# A nanobody against a bacterial cold-shock protein

The binder covers one side of a bacterial cold-shock protein: a short helix with an exposed phenylalanine, the loops around it and the edges of neighbouring strands. It is a nanobody, and it reaches this surface with both its framework and its CDR loops. All structures and changes in binding here come from computation, with nothing measured.

Target sequence: MPTGTVKWFDHAKGYGFIHPDDGSADLFAHFSSIVETTDARPLARDDHVQYEVGPGKKGPQANTISVIG

Starting nanobody: QVQLVESGGGLVQAGGSLRLSCAASGRTSSIIAMGWFRQAPGKERDIVAAINIEYNFAYYADSVKGRFTISRDNAKNTVYLQMNSLKPEDTAVYYCNAVLRESNGYFEDESWGQGTQVTVSS

In silico complex, binder last:
Amino acid sequence: MPTGTVKWFDHAKGYGFIHPDDGSADLFAHFSSIVETTDARPLARDDHVQYEVGPGKKGPQANTISVIG
Amino acid sequence: QVQLVESGGGLVQAGGSLRLSCAASGRTSSIIAMGWFRQAPGKERDIVAAINIEYNFAYYADSVKGRFTISRDNAKNTVYLQMNSLKPEDTAVYYCNAVLRESNGYFEDESWGQGTQVTVSS
């Protein structure tokens, strides 16, 4: 499972970007793809996440996003 | 296409409660997530609560956690926002959002409701 760190997440727009741990290009992250977070809060900068990579309307995106420890 | 109709807004005293409803119609089987956003005067629209339908996972902005609950009635394609312990700073127009996945699994589109005004007086 790919992992990375949330670079930023804009709560007004409902999206942000993830910096993959493998150093590949940043991935678009939409609020609709969030399936688990710590204490049911939104994604935040520096959260460590796991996800699936798939195609999206704005290029490659992170899907099935879970916050991990 | 999905159409969203919000209802349940109004004027309420601080400490009171309101329940917002968002009824979805049209291609509702394509909806993968729904959420509530709000926009106060002079501020950007901000996420309040969202629910991922497939994983049945709900999450909340810190400012409303413990006071607001998002829920869904699957049979009626309706999402609710139960707002308790309301504060004047909760005053805003509240918008329902639905996110749709195309048949290819990852292409997403969004629909927005017209908004419903919530006003919380001291």

Numbering runs sequentially along each chain and follows no antibody scheme. Each round makes substitutions in the incumbent, the best nanobody so far, and is judged against it.

## Around the target's Ser32 and Pro42

Round 1 puts aspartate in place of Asn52, which hydrogen-bonds to the backbone of target Ser32, and glycine in place of Asp109, which forms a salt bridge with target Lys57. Predicted affinity is lower, and the complex cannot be modelled with confidence. Aspartate lacks asparagine's hydrogen-bond donor and glycine cannot pair with lysine, so either could be responsible.

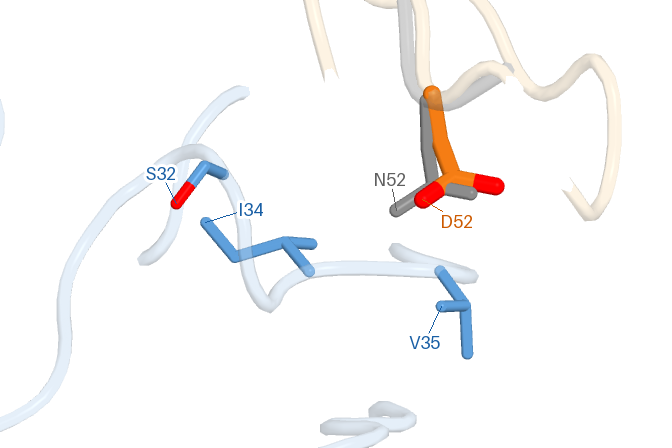
Aspartate in place of Asn52 near target Ser32, Ile34 and Val35, with the old side chain gray, the new one orange and the target blue. In every panel, a dashed line is a polar contact in that particular model; the text goes by what most predictions agree on, which may be fewer bonds.

Round 2 tries arginine in place of Tyr59 and tryptophan in place of Tyr106. The first tyrosine lies against target Ile34, Ala40, Arg41 and Pro42, the second against target Pro55. The pair gives much lower predicted affinity and no reliable binding geometry. Arginine may be a poor match for a largely nonpolar patch that already has a positive neighbour.

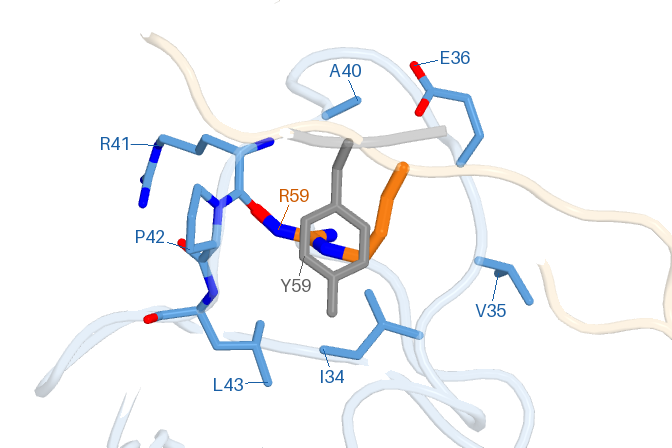
Arginine in place of Tyr59, with target Ile34, Ala40, Arg41 and Pro42.

Round 3 again uses arginine in place of Tyr59, now with serine in place of Glu108, a hydrogen-bond partner of target Ser32. Predicted affinity is far lower, and the binder's placement is uncertain. Suspicion falls on the arginine shared with round 2, although it is never tested alone.

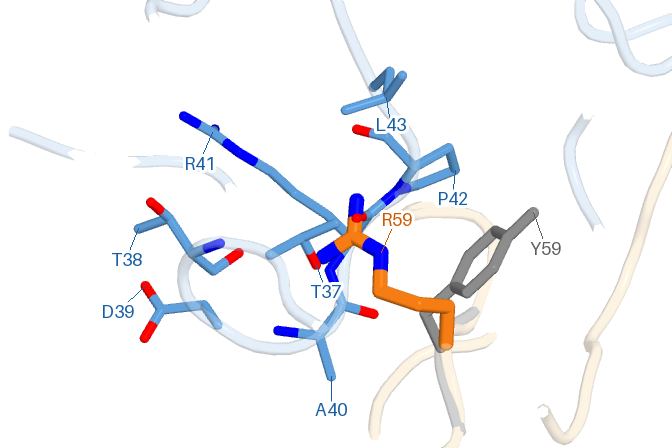
Arginine in place of Tyr59, laid onto the earlier pose beside target Ala40, Arg41 and Pro42.

In round 4, leucine goes in place of Ala33, which touches target Ser32, and histidine in place of Tyr106, the contact for target Pro55. The variant has lower predicted affinity. Leucine reaches target Phe31 as well as Ser32, but histidine only grazes target Gly56, and the binder's Tyr59 slips off target Arg41. The smaller ring may cover too little of the Pro55 loop.

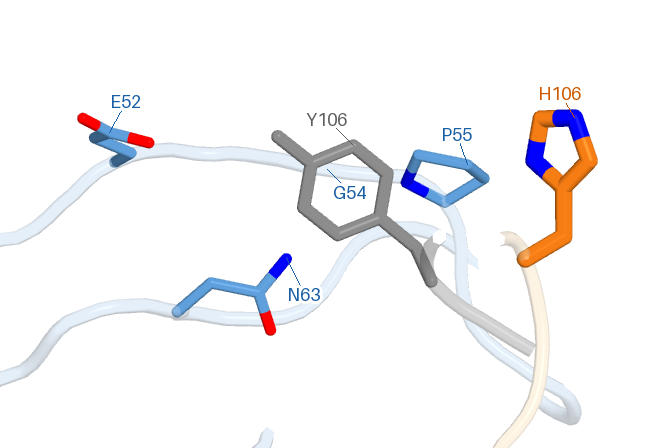
Histidine in place of Tyr106, near target Gly54 and Pro55.

## CDR2 along the target's Val35

Round 5 brings phenylalanine in place of Asn52, the link to the target's Ser32 backbone, and tryptophan in place of Phe57, which rests on target Val35, Glu36 and Thr37. Predicted affinity is much lower. No dependable complex emerges, but enlarging these neighbours together could crowd CDR2, and phenylalanine cannot keep the hydrogen bond.

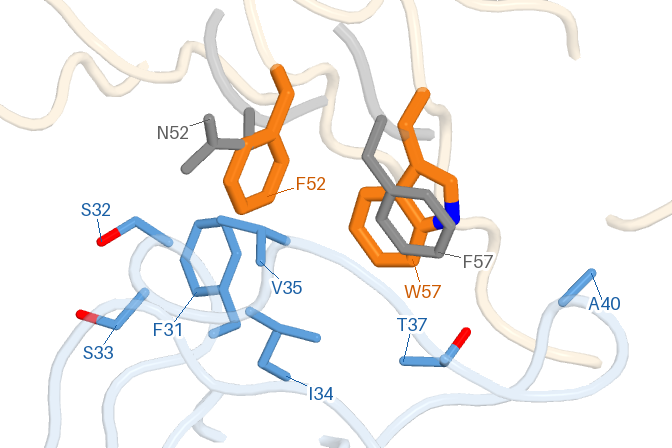
Tryptophan in place of Phe57 and phenylalanine in place of Asn52, with target Ser32, Ile34, Val35 and Thr37.

Round 6 sets glutamate in place of Phe57, on that same Val35 stretch, and methionine in place of Phe107, which leans on target Lys57. Affinity is predicted to be lower. Glutamate keeps only target Val35, while methionine brushes the area around target His30 and Gln61. Trading a ring for an acid near target Glu36 plausibly costs packing and adds repulsion.

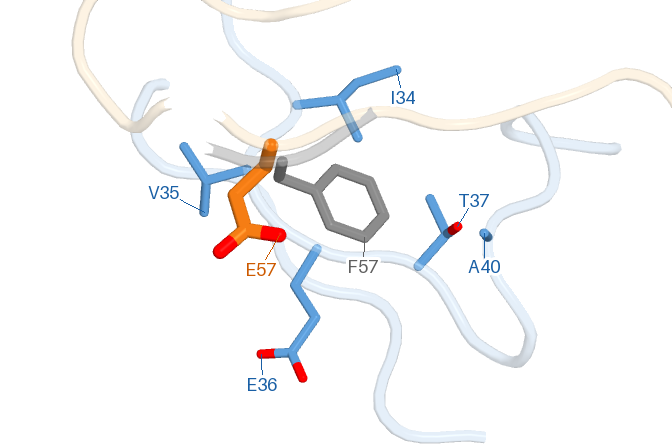
Glutamate in place of Phe57, beside target Val35, Glu36 and Thr37.

Round 7 has serine in place of Asn52 and arginine in place of Tyr106, residues that meet the target's Ser32 backbone and Pro55 respectively. Here predicted affinity is lower than the incumbent's. Serine just skims target Ile34 and arginine hardly reaches Pro55. Serine seems too short for the backbone bond, and a flexible charged chain may settle less well than a ring.

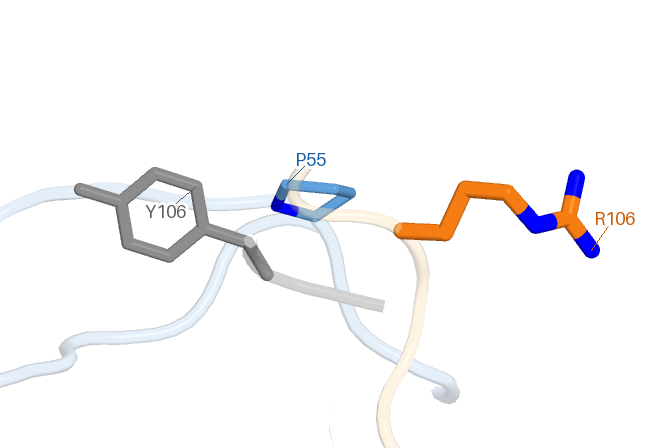
Arginine in place of Tyr106 near target Pro55, with the old binder laid onto the new pose.

Round 8 tests phenylalanine in place of Tyr55, which sits against target Val35 and Thr64, and aspartate in place of Glu110, which touches and hydrogen-bonds to target His30. Predicted affinity is essentially unchanged, and the incumbent stays. Phenylalanine keeps the same contacts, suggesting that the hydroxyl is dispensable. The shortened residue 110 loses hold of the target, but the binder's Asp109 takes over the His30 bond, which may compensate.

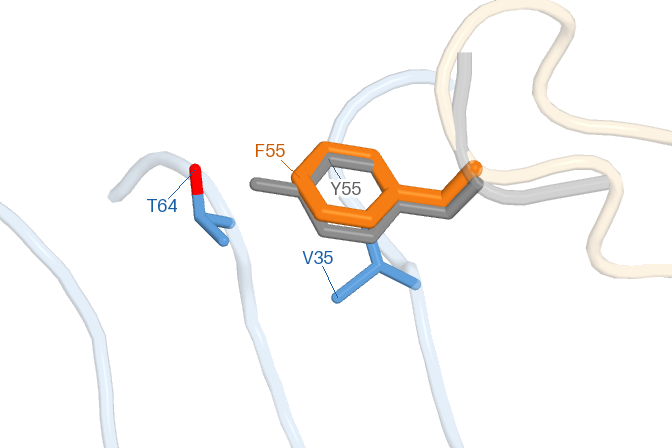
Phenylalanine in place of Tyr55, with target Val35 and Thr64.

Round 9 combines aspartate in place of Asn52, at the target's Ser32 backbone, with tyrosine in place of Phe57, over target Val35 to Thr37. The result is far lower predicted affinity, with no trustworthy arrangement of the two proteins. The missing donor is again a candidate cause, and the added hydroxyl may also fit badly.

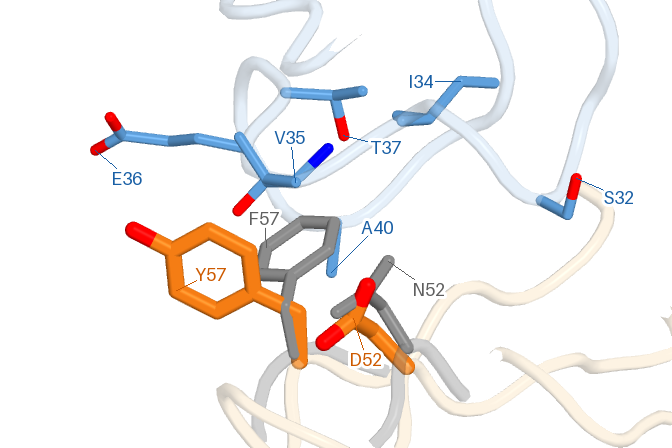
Tyrosine in place of Phe57 and aspartate in place of Asn52, laid onto the earlier pose near target Ser32, Val35, Glu36 and Thr37.

## The target's His30, Phe31 and Lys57

Round 10 places tryptophan in place of Tyr106, which contacts target Pro55, and leucine in place of Phe107, which contacts target Lys57. Predicted affinity is much higher, and this design becomes the incumbent. Tryptophan lies along target Gly56 and Lys57 and hydrogen-bonds to the Gly56 backbone, while leucine settles against target His30 and Gln61. The binder's Asp109 replaces Glu110 as the partner of His30.

The two substitutions appear to divide the surface, with a broad ring on the loop and a compact nonpolar chain beside the histidine. Neither can be credited alone. Tryptophan's presence here also strengthens the case against arginine in round 2.

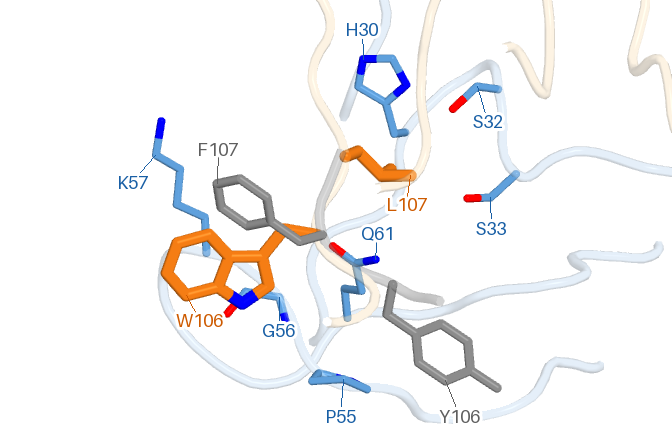
Tryptophan in place of Tyr106 and leucine in place of Phe107, with target His30, Gly56, Lys57 and Gln61 and the old binder laid onto the new pose.

Round 11 introduces valine in place of Ile32, which now touches target Ser32, and phenylalanine in place of Tyr59, on target Ile34 and Ala40 to Pro42. With higher predicted affinity, both are carried forward. Valine makes only faint contact with Ser32, whereas phenylalanine keeps the tyrosine's partners and adds target Phe31. Shedding the hydroxyl may let the ring sit more snugly in this nonpolar patch, though valine could contribute too.

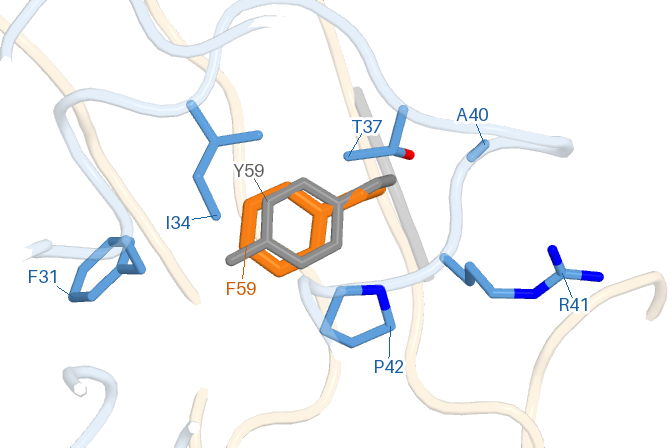
Phenylalanine in place of Tyr59, among target Phe31, Ile34, Ala40, Arg41 and Pro42.

Round 12 puts serine in place of Leu107, which lies against target His30 and Gln61, and asparagine in place of Asp109, which hydrogen-bonds to His30. Predicted affinity comes out lower. Serine barely reaches target Lys57 and asparagine has no stable contact. The binder's Glu110 picks up His30, but its Glu108 loses a salt bridge to Lys57. Reduced nonpolar cover and weaker charge pairing could both matter.

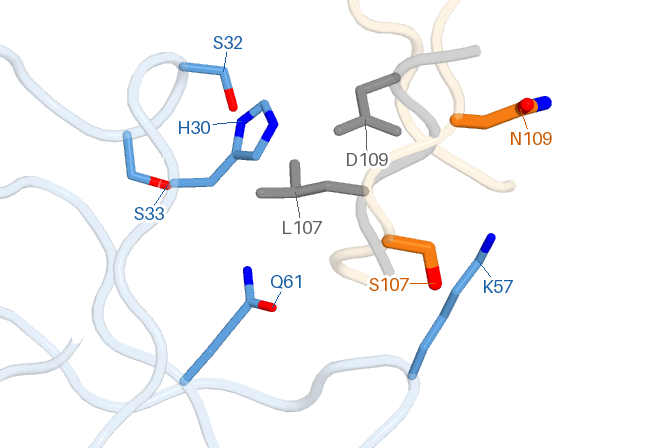
Serine in place of Leu107 and asparagine in place of Asp109, near target His30, Lys57 and Gln61.

Round 13 restores tyrosine in place of Phe59, whose partners include target Phe31, and adds asparagine in place of Trp106, which covers target Gly56 and Lys57. This gives much lower predicted affinity. Tyrosine loses Phe31, and asparagine leaves Gly56, though it touches Lys57 and bonds to its backbone. That bond apparently cannot make up for the lost aromatic packing.

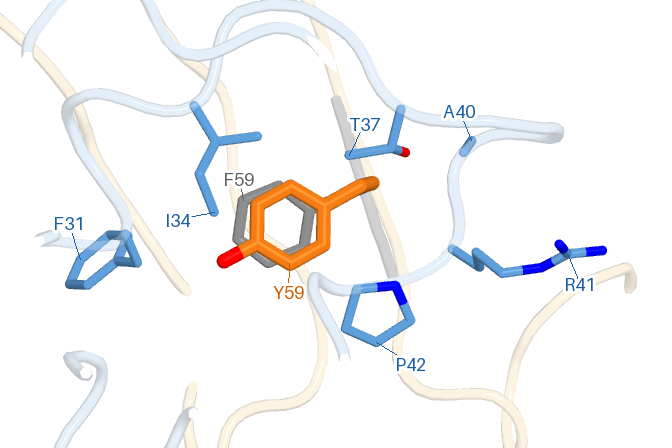
Tyrosine in place of Phe59, with target Phe31, Ile34 and Pro42.

## The central helix and its rim

Round 14 tries threonine in place of Tyr55, on target Val35 and Thr64, and methionine in place of Val99, on target His30, Phe31 and Ser32. Predicted affinity is far lower. Threonine no longer reaches Thr64, methionine misses Phe31, and the binder's Asp109 yields His30 to Glu110. Position 55 may need a ring's reach, and compact valine may fit the helix better than a long flexible chain.

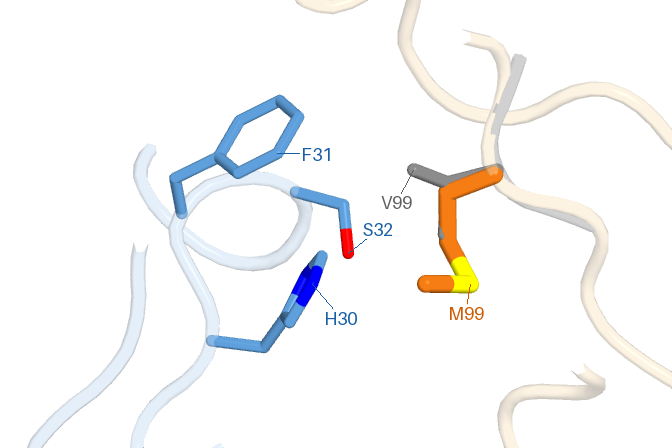
Methionine in place of Val99, beside target His30, Phe31 and Ser32.

Round 15 uses alanine in place of Asn104 and tyrosine in place of Gly105. Both original residues only brush target Pro55, and the glycine also skims target Gln61. The variant's predicted affinity is much lower, and its position on the target is unresolved. Such light contacts do not explain this; glycine may allow a turn that CDR3 needs to present Trp106 and Leu107.

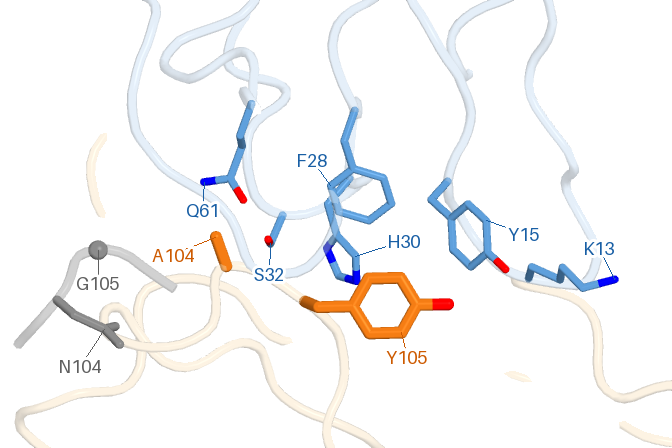
Tyrosine in place of Gly105 and alanine in place of Asn104, laid onto the earlier pose near target Phe28, His30 and Gln61.

In round 16, isoleucine goes in place of Ala50, which touches target Phe31, and leucine in place of Phe57, which now spans target Ile34 to Thr37. Predicted affinity is lower. Isoleucine still meets Phe31, but the binder's Phe37 loses it, and leucine covers only target Ile34 and Val35. The binder's Glu44 gains a salt bridge to target Lys13, suggesting that extra bulk shifts the framework while leucine gives up reach.

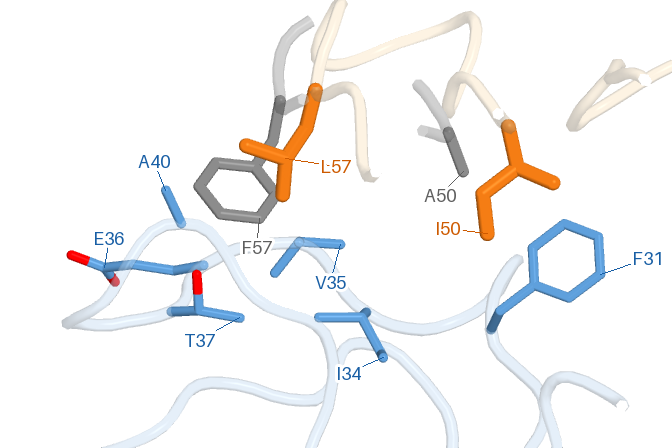
Leucine in place of Phe57 and isoleucine in place of Ala50, with target Phe31 and Ile34 to Thr37.

Round 17 pairs tyrosine in place of Phe59, in the patch beside target Phe31, with leucine in place of Asn104, which grazes target Pro55. Affinity is predicted to be far lower. Tyrosine again loses Phe31, and leucine finds no lasting partner. The binder's Leu107 and Asp109 both leave target His30 as Glu110 moves in, so a rearranged CDR3 may share the blame with the hydroxyl.

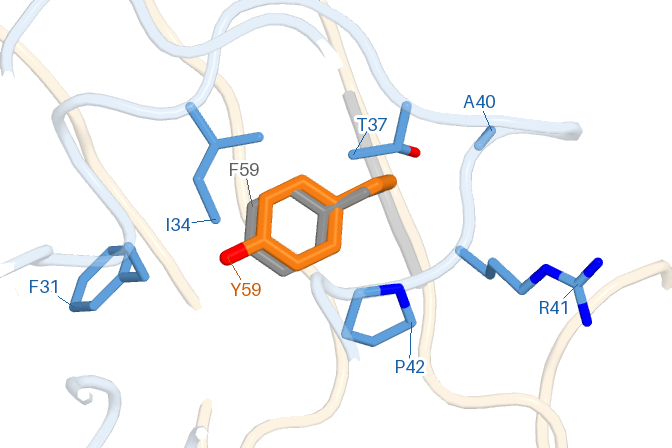
Tyrosine in place of Phe59, near target Phe31, Ala40, Arg41 and Pro42.

Round 18 has serine in place of Arg101, in light contact with target Ser33, Gln61 and Asn63, and threonine in place of Leu107, against target His30 and Gln61. Lower predicted affinity follows. Neither new residue engages the target steadily, and the binder's Asp109 again cedes His30 to Glu110. As in round 12, a small polar residue seems unable to fill leucine's space.

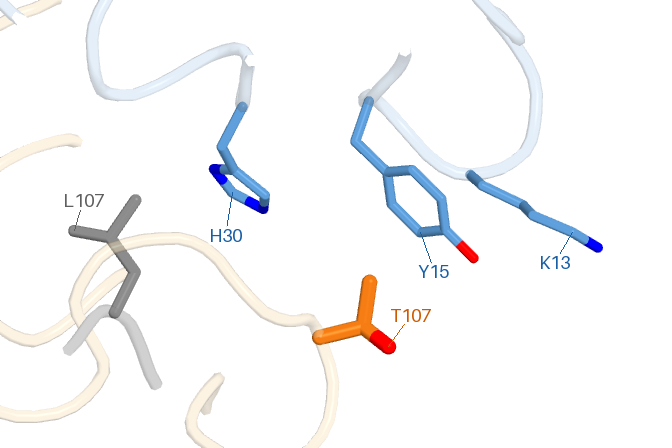
Threonine in place of Leu107, near target Lys13, Tyr15 and His30, with the old binder laid onto the new pose.

## The interface as a whole

The best design is the incumbent from round 11, carrying Val32, Phe59, Trp106 and Leu107. Its predicted affinity is much higher than the starting nanobody's, and its interface is modelled with confidence.

Final nanobody: QVQLVESGGGLVQAGGSLRLSCAASGRTSSIVAMGWFRQAPGKERDIVAAINIEYNFAFYADSVKGRFTISRDNAKNTVYLQMNSLKPEDTAVYYCNAVLRESNGWLEDESWGQGTQVTVSS

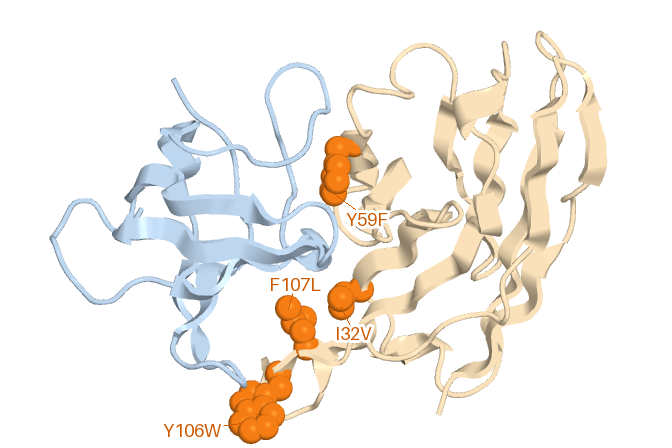
The final complex, with the target pale blue, the binder pale orange and the side chains that differ from the start as orange spheres.

Because substitutions come in pairs, preferences at single positions remain inferences. The predictions favor a nonpolar surround for target Phe31, formed by the binder's Phe37, Ile47, Ala50, Phe59 and Val99, with positions 50 and 99 kept compact. In CDR2 they favor phenylalanine at 57 and 59, an aromatic ring at 55, and asparagine at 52 for the target's Ser32 backbone. The framework's Ile47 and Tyr60, never varied, make backbone hydrogen bonds to target His11 and Ala40.

In CDR3, the predictions favor tryptophan at 106 over target Gly56 and Lys57, together with leucine at 107 against target His30 and Gln61. The binder's Glu108 and Asp109 supply acidic partners for Lys57 and His30 respectively, while position 110 appears more tolerant. The predictions argue against charge at binder positions 57 and 59, small polar residues at 106 and 107, and replacing Asn52 or the Asn104–Gly105 pair.